# Substitutions in a nanobody directed at a PqqD family protein

The target is a PqqD family protein from unclassified Theionarchaea, or possibly one domain of it: MIPERREDVICREEEFGAIIFDPEAGRMHKINKTGLFIWNLCDGKTDVDAIAETLAESEEESSAPVKDAVKAFLKDMNERKLIRWH

The starting binder is a nanobody (VHH) of 119 residues: EVQLVESGGGLVQPGGSLRLSCAASGFTFKLFDMSWVRQAPGKGLEWVATIQALDDATDYVDSVKGRFTISRDNAKKSLYLQMNSLRAEDTAVYYCAKDTPVDDGFDSRGQGTLVTVSS

The site on the target combines a strand (K30, I31), loop residues such as E15, F16 and N32, and helical residues that include K33, T34, P65, V66, A69, F73, M77 and R80. Numbering is sequential along each chain and follows no antibody scheme.

All structures and outcomes here are computed predictions, not measurements. Each mutant is compared with the template, the best design up to that point. The first template is the starting binder, which has no reliable placement on the target, so no contacts can be assigned to its three binding loops, CDR1 to CDR3.

## F32M and D103E

The binder's F32 in CDR1 becomes a flexible methionine, and D103 in CDR3 becomes a longer acid. Predicted affinity declines from that of the template. The placement remains uncertain, and the effects of the two substitutions cannot be separated.

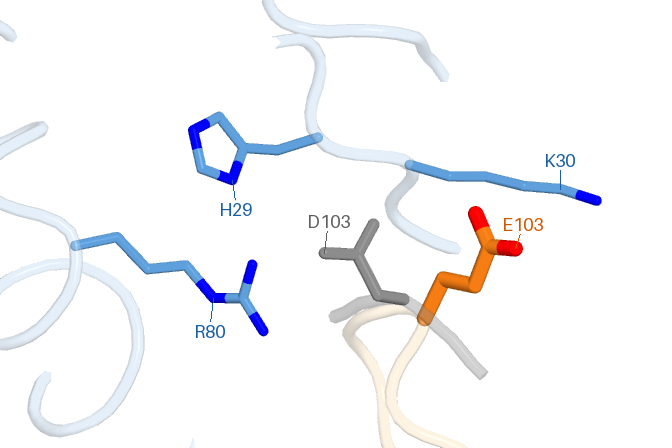
D103E near target H29, K30 and R80, with the old side chain in gray, the new one in orange and target residues in blue. In every panel, a dashed line is a polar contact in that particular model; a bond that most other predictions lack is treated as absent in the text.

## Q52Y and L54K

In CDR2, an aromatic ring replaces the amide of Q52, and a positive charge replaces the nonpolar L54. With both substitutions, the complex is expected to form less readily. No dependable pose shows which is responsible.

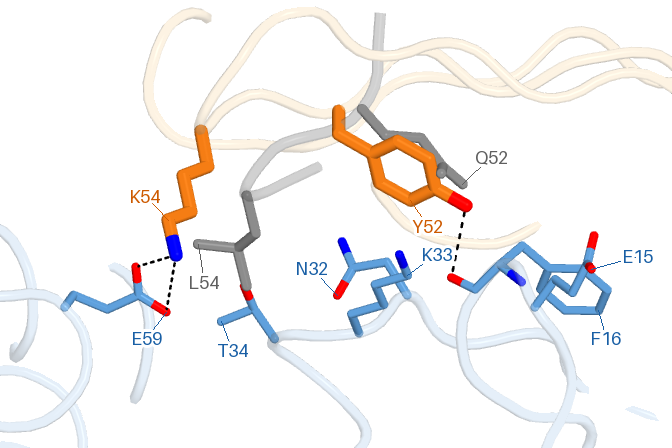
Q52Y and L54K with target E15, F16, N32, K33, T34 and E59.

## L54E

This time the binder's L54 alone changes, taking a negative charge. After L54E, the binder is predicted to bind more loosely. Its position is too uncertain for contacts to explain why.

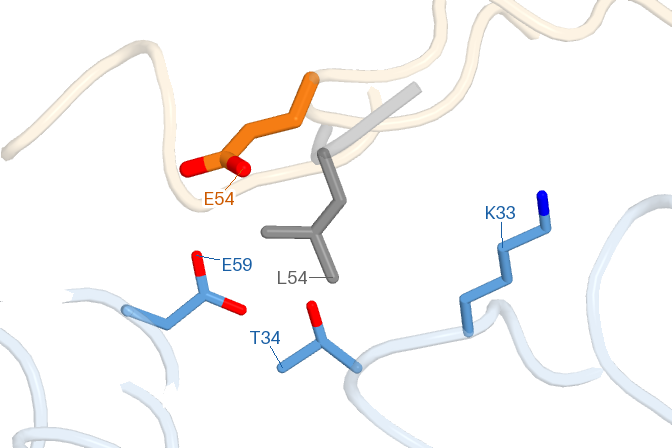
L54E with target K33, T34 and E59.

## V102L

V102 in CDR3 grows by one carbon and stays hydrophobic. Computed affinity falls below the template's, again without a trustworthy pose to interpret.

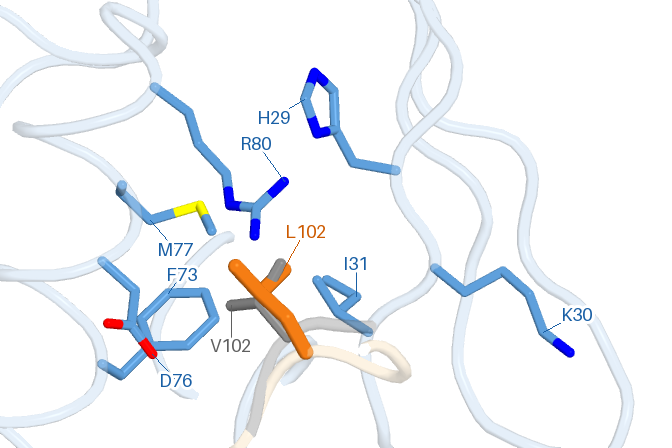
V102L among target residues including I31, F73, M77 and R80.

## Q52F

Phenylalanine replaces the binder's Q52, removing a side chain able to make hydrogen bonds. The modelled complex forms less readily. The interface is unresolved, although both mutants with a ring here fare worse.

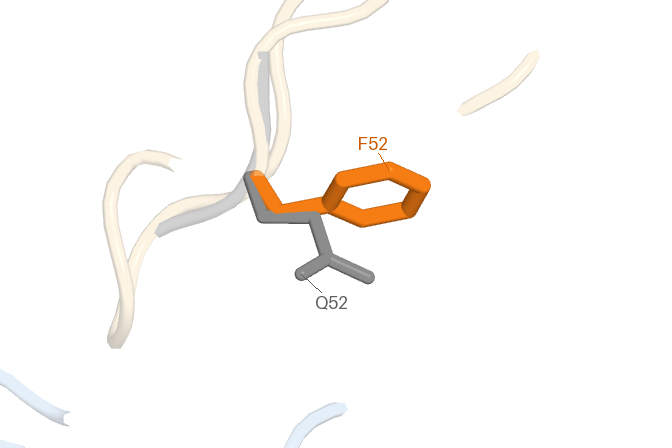
Q52F, with the old binder laid onto the new pose and no target residue close enough to draw.

## D55G

D55 in CDR2 gives up its acidic side chain. After D55G, the binder is expected to bind about as before, and the template is retained. G55 only grazes target K30 and I31, with no apparent benefit.

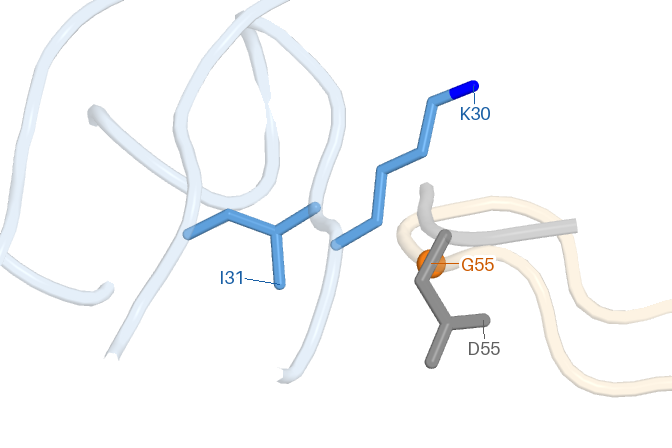
D55G near target K30 and I31, with the old binder laid onto the new pose.

## L54S

A small, polar serine takes the place of the binder's L54. Predicted affinity declines, and the pose is unsettled. Lysine, glutamate and serine all appear in poorer mutants, which suggests a preference for a nonpolar residue here.

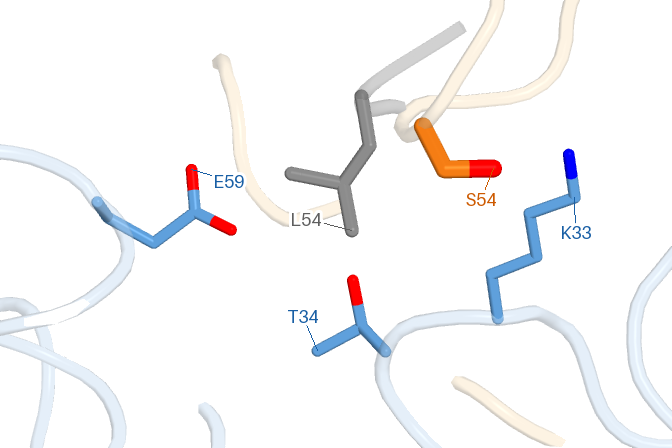
L54S with target K33, T34 and E59.

## P101K

The rigid P101 in CDR3 becomes a long, charged lysine. With this substitution, the complex is predicted to form less readily. No reliable contacts account for the loss.

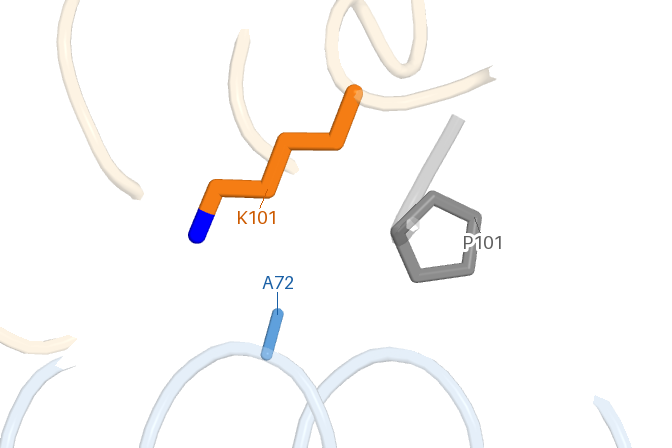
P101K near target A72, with the old binder laid onto the new pose.

## L31N

L31 in CDR1 is exchanged for a polar residue of similar size. After L31N, the modelled binder holds more loosely. Lost hydrophobic surface is a possible cause, but the placement is too doubtful to confirm it.

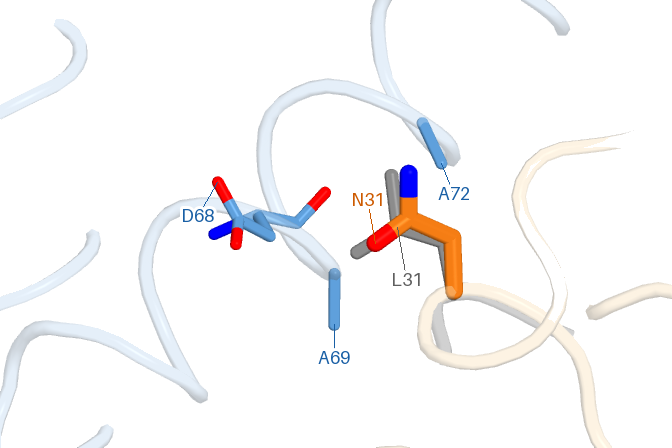
L31N near target D68, A69 and A72, with the old binder laid onto the new pose.

## K30R

The binder's own K30, in CDR1, becomes arginine and keeps its charge. Computed affinity shows no real departure from the template's. The pose is still uncertain, and the starting binder remains the template.

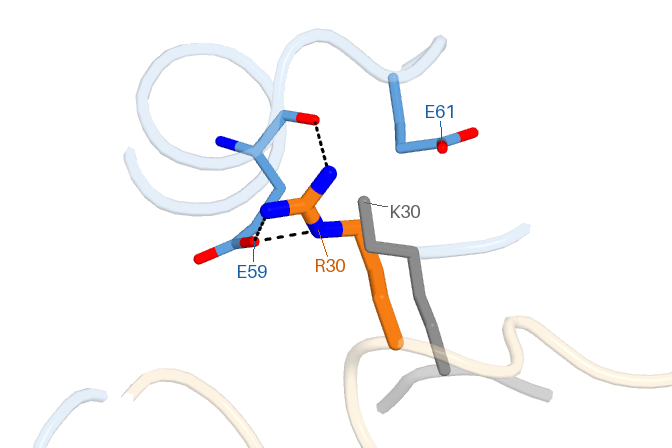
K30R in the binder, with target E59 and E61.

## T28P

T28 in CDR1, which has no assignable contacts, becomes proline. The complex is expected to form more readily, and this mutant becomes the template. The binder now has a definite pose, with P28 resting against target P65. Proline may help both by offering a nonpolar ring and by restricting the loop's backbone.

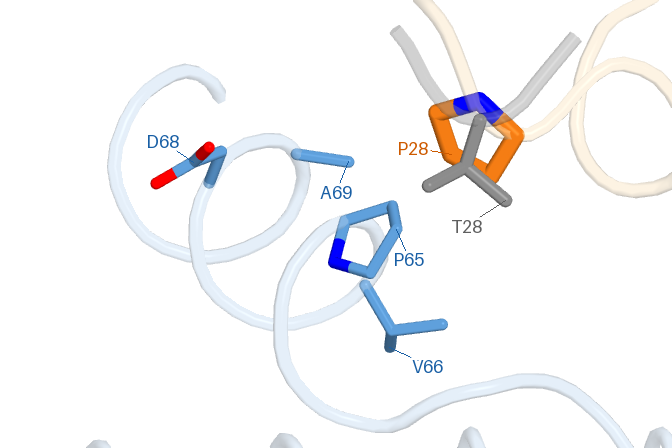
T28P with target P65, V66, D68 and A69.

## V102L again

In the present template, the binder's V102 sits against target I31, F73, M77 and R80. After V102L, the binder is predicted to bind more loosely.

Leucine keeps these contacts and reaches target D76, but the neighbouring acids rearrange. Binder D103 shifts its salt bridge from target R80 to target K30 and loses a hydrogen bond to that lysine's backbone, while binder D104 pairs with R80. The extra bulk may displace a loop that fits better with valine.

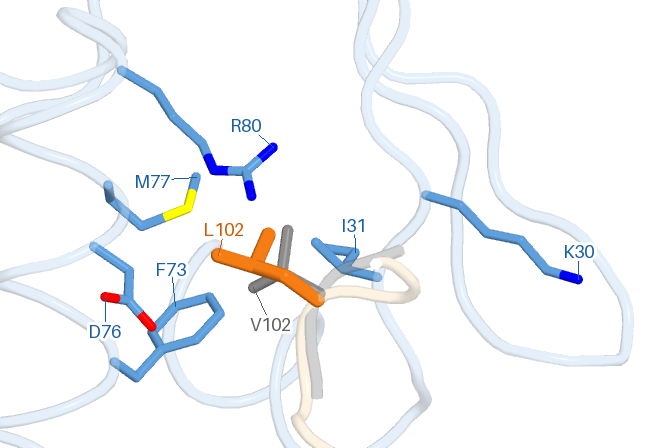
V102L with target K30, I31, F73, D76, M77 and R80.

## D55Q and P101F

Glutamine replaces binder D55, which forms a salt bridge with target K33. Phenylalanine replaces binder P101, which touches target F73 and shares a backbone hydrogen bond with target N32. Predicted affinity is about unchanged, so neither substitution is kept.

F101 retains the hydrogen bond and spreads across target N32, T34, G35, I38, A69 and F73. Q55 still touches K33 but has no charge to pair with it. Added packing and a lost salt bridge may cancel, although the paired change cannot establish this.

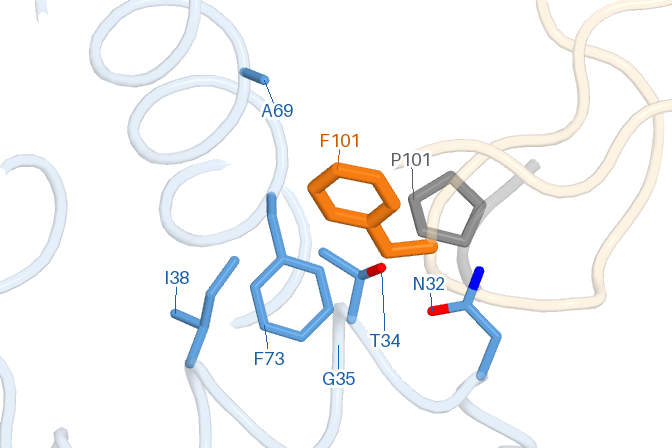
P101F with target N32, T34, G35, I38, A69 and F73.

## P101I

The same proline, lying against target F73 and bonded to the backbone of target N32, now becomes isoleucine. The modelled complex forms far more readily, and P101I joins T28P in the template.

I101 preserves the backbone bond and packs against both N32 and F73. Binder P28 also reaches target V66, and binder Q52 gains a hydrogen bond to the backbone of target E15. A branched hydrophobic side chain probably fills this surface better than proline and helps the other loops settle.

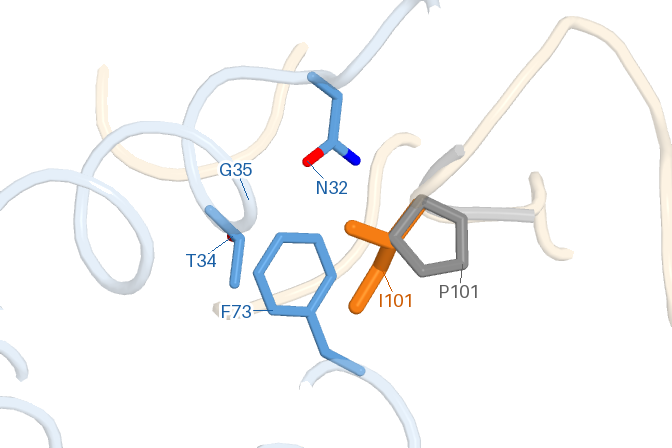
P101I with target N32, T34, G35 and F73.

## I101Q

Glutamine replaces the binder's I101, which lies against target N32 and F73. After I101Q, the binder is expected to bind far more loosely.

Q101 keeps the backbone bond, adds a hydrogen bond to N32 and touches target T34, but it loses F73. The new polar interaction apparently cannot make up for hydrophobic contact with that ring.

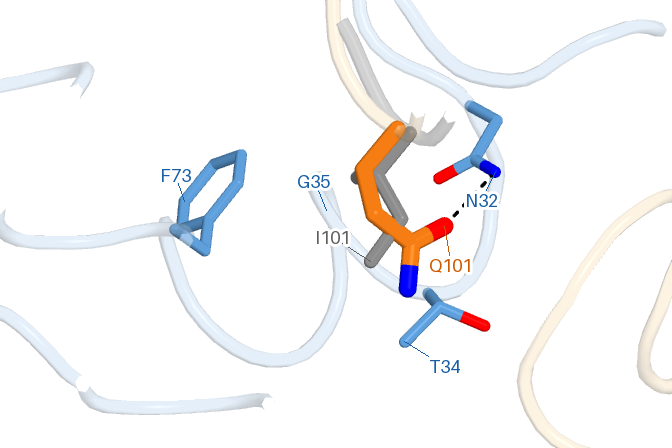
I101Q with target N32, T34, G35 and F73.

## F32S and D103E

Binder F32, which touches target A69, becomes serine. Binder D103, which bonds to the backbone of target K30 and pairs with target R80, becomes glutamate. Predicted affinity drops far below the template's.

S32 makes no lasting contact, whereas E103 keeps the aspartate's interactions. The bond from binder Q52 to target E15 is lost, as is a salt bridge from binder K30 to target E59. Removal of the aromatic ring is a plausible cause, but both mutants that alter F32 also carry D103E, so neither substitution is isolated.

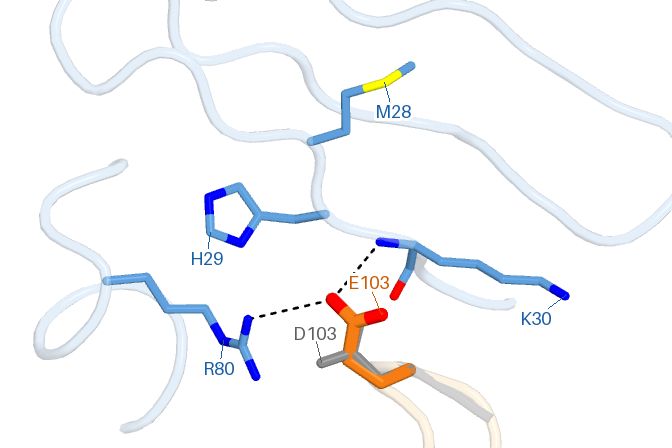
D103E with target M28, H29, K30 and R80.

## D99I and D104L

Two CDR3 acids become hydrophobic: D99, which has no stable target contact, and D104, which forms a salt bridge with target K30. The complex is predicted to form more readily, and both substitutions enter the template.

L104 lies against target F16, K30, I31 and N32, while I99 still has no lasting contact. Binder L31 and L54 now reach target T34, and binder D33 bonds to target N32. The wider nonpolar contact may outweigh the lost salt bridge, but I99 could also contribute by shaping the loop.

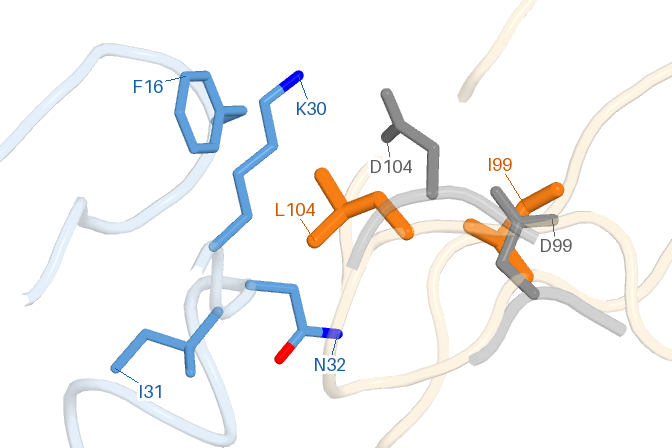
D104L and D99I with target F16, K30, I31 and N32.

## D103Y

Tyrosine replaces binder D103, which pairs with target R80 and shares a backbone hydrogen bond with target K30. After D103Y, the binder is predicted to bind more loosely, and the template stands.

Y103 keeps the backbone bond, and it both touches R80 and hydrogen-bonds to it. A neutral ring seems a poorer partner for this arginine than the short, charged aspartate.

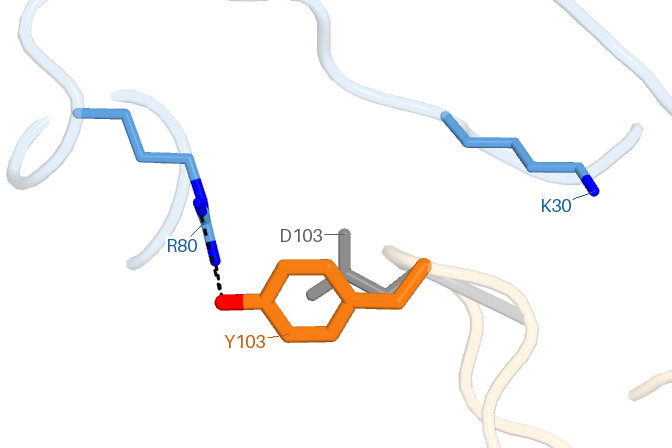
D103Y with target K30 and R80.

## T28P, D99I, P101I and D104L together

The best design of the series carries these four substitutions. It ranks far above the starting binder, and its interface is predicted with confidence.

Its sequence is: EVQLVESGGGLVQPGGSLRLSCAASGFPFKLFDMSWVRQAPGKGLEWVATIQALDDATDYVDSVKGRFTISRDNAKKSLYLQMNSLRAEDTAVYYCAKITIVDLGFDSRGQGTLVTVSS

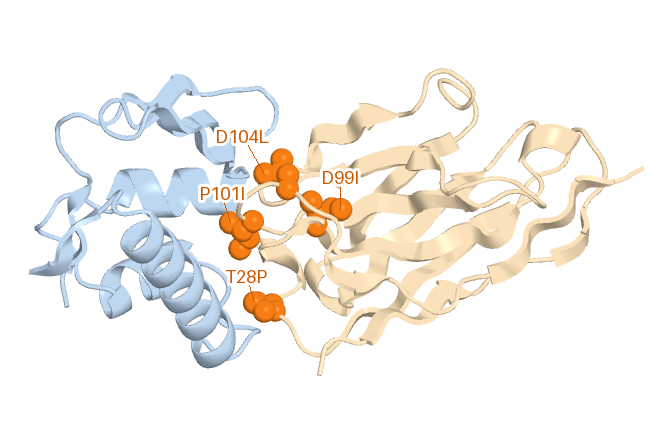
The whole final complex, with the target in pale blue, the binder in pale orange and the side chains that differ from the start as orange spheres.

## What the predictions favor at this site

The predictions favor a largely hydrophobic CDR3 whose backbone bonds to target N32 and K30 through binder positions 101 and 103. Isoleucine at 101, against target F73, gives the clearest gain from a single substitution. Beside it, the preferred residues are a compact valine at 102 against target F73 and M77, and an aspartate at 103 paired with target R80. Leucine at 104, tested only together with I99, covers target F16 and the strand.

In CDR1, the favored design sets proline at 28 against target P65, leucine at 31 against target T34, L55 and V66, and aspartate at 33 in a hydrogen bond with target N32. In CDR2, Q52 bonds to the backbone of target E15, and the nonpolar L54 lies against target K33 and T34. Binder D55 pairs with K33, although mutants lacking this acid rank about the same as their templates.

The predictions disfavor polar or charged residues at binder positions 101 and 54, asparagine at 31, leucine at 102, tyrosine at 103, aromatic rings at 52, and replacement of F32 combined with D103E. The comparisons at 31, 52 and 54 rest on uncertain poses and deserve the most caution. Extra contacts alone do not improve predicted binding, which appears to depend on matching each side chain's size and polarity to the surface it meets.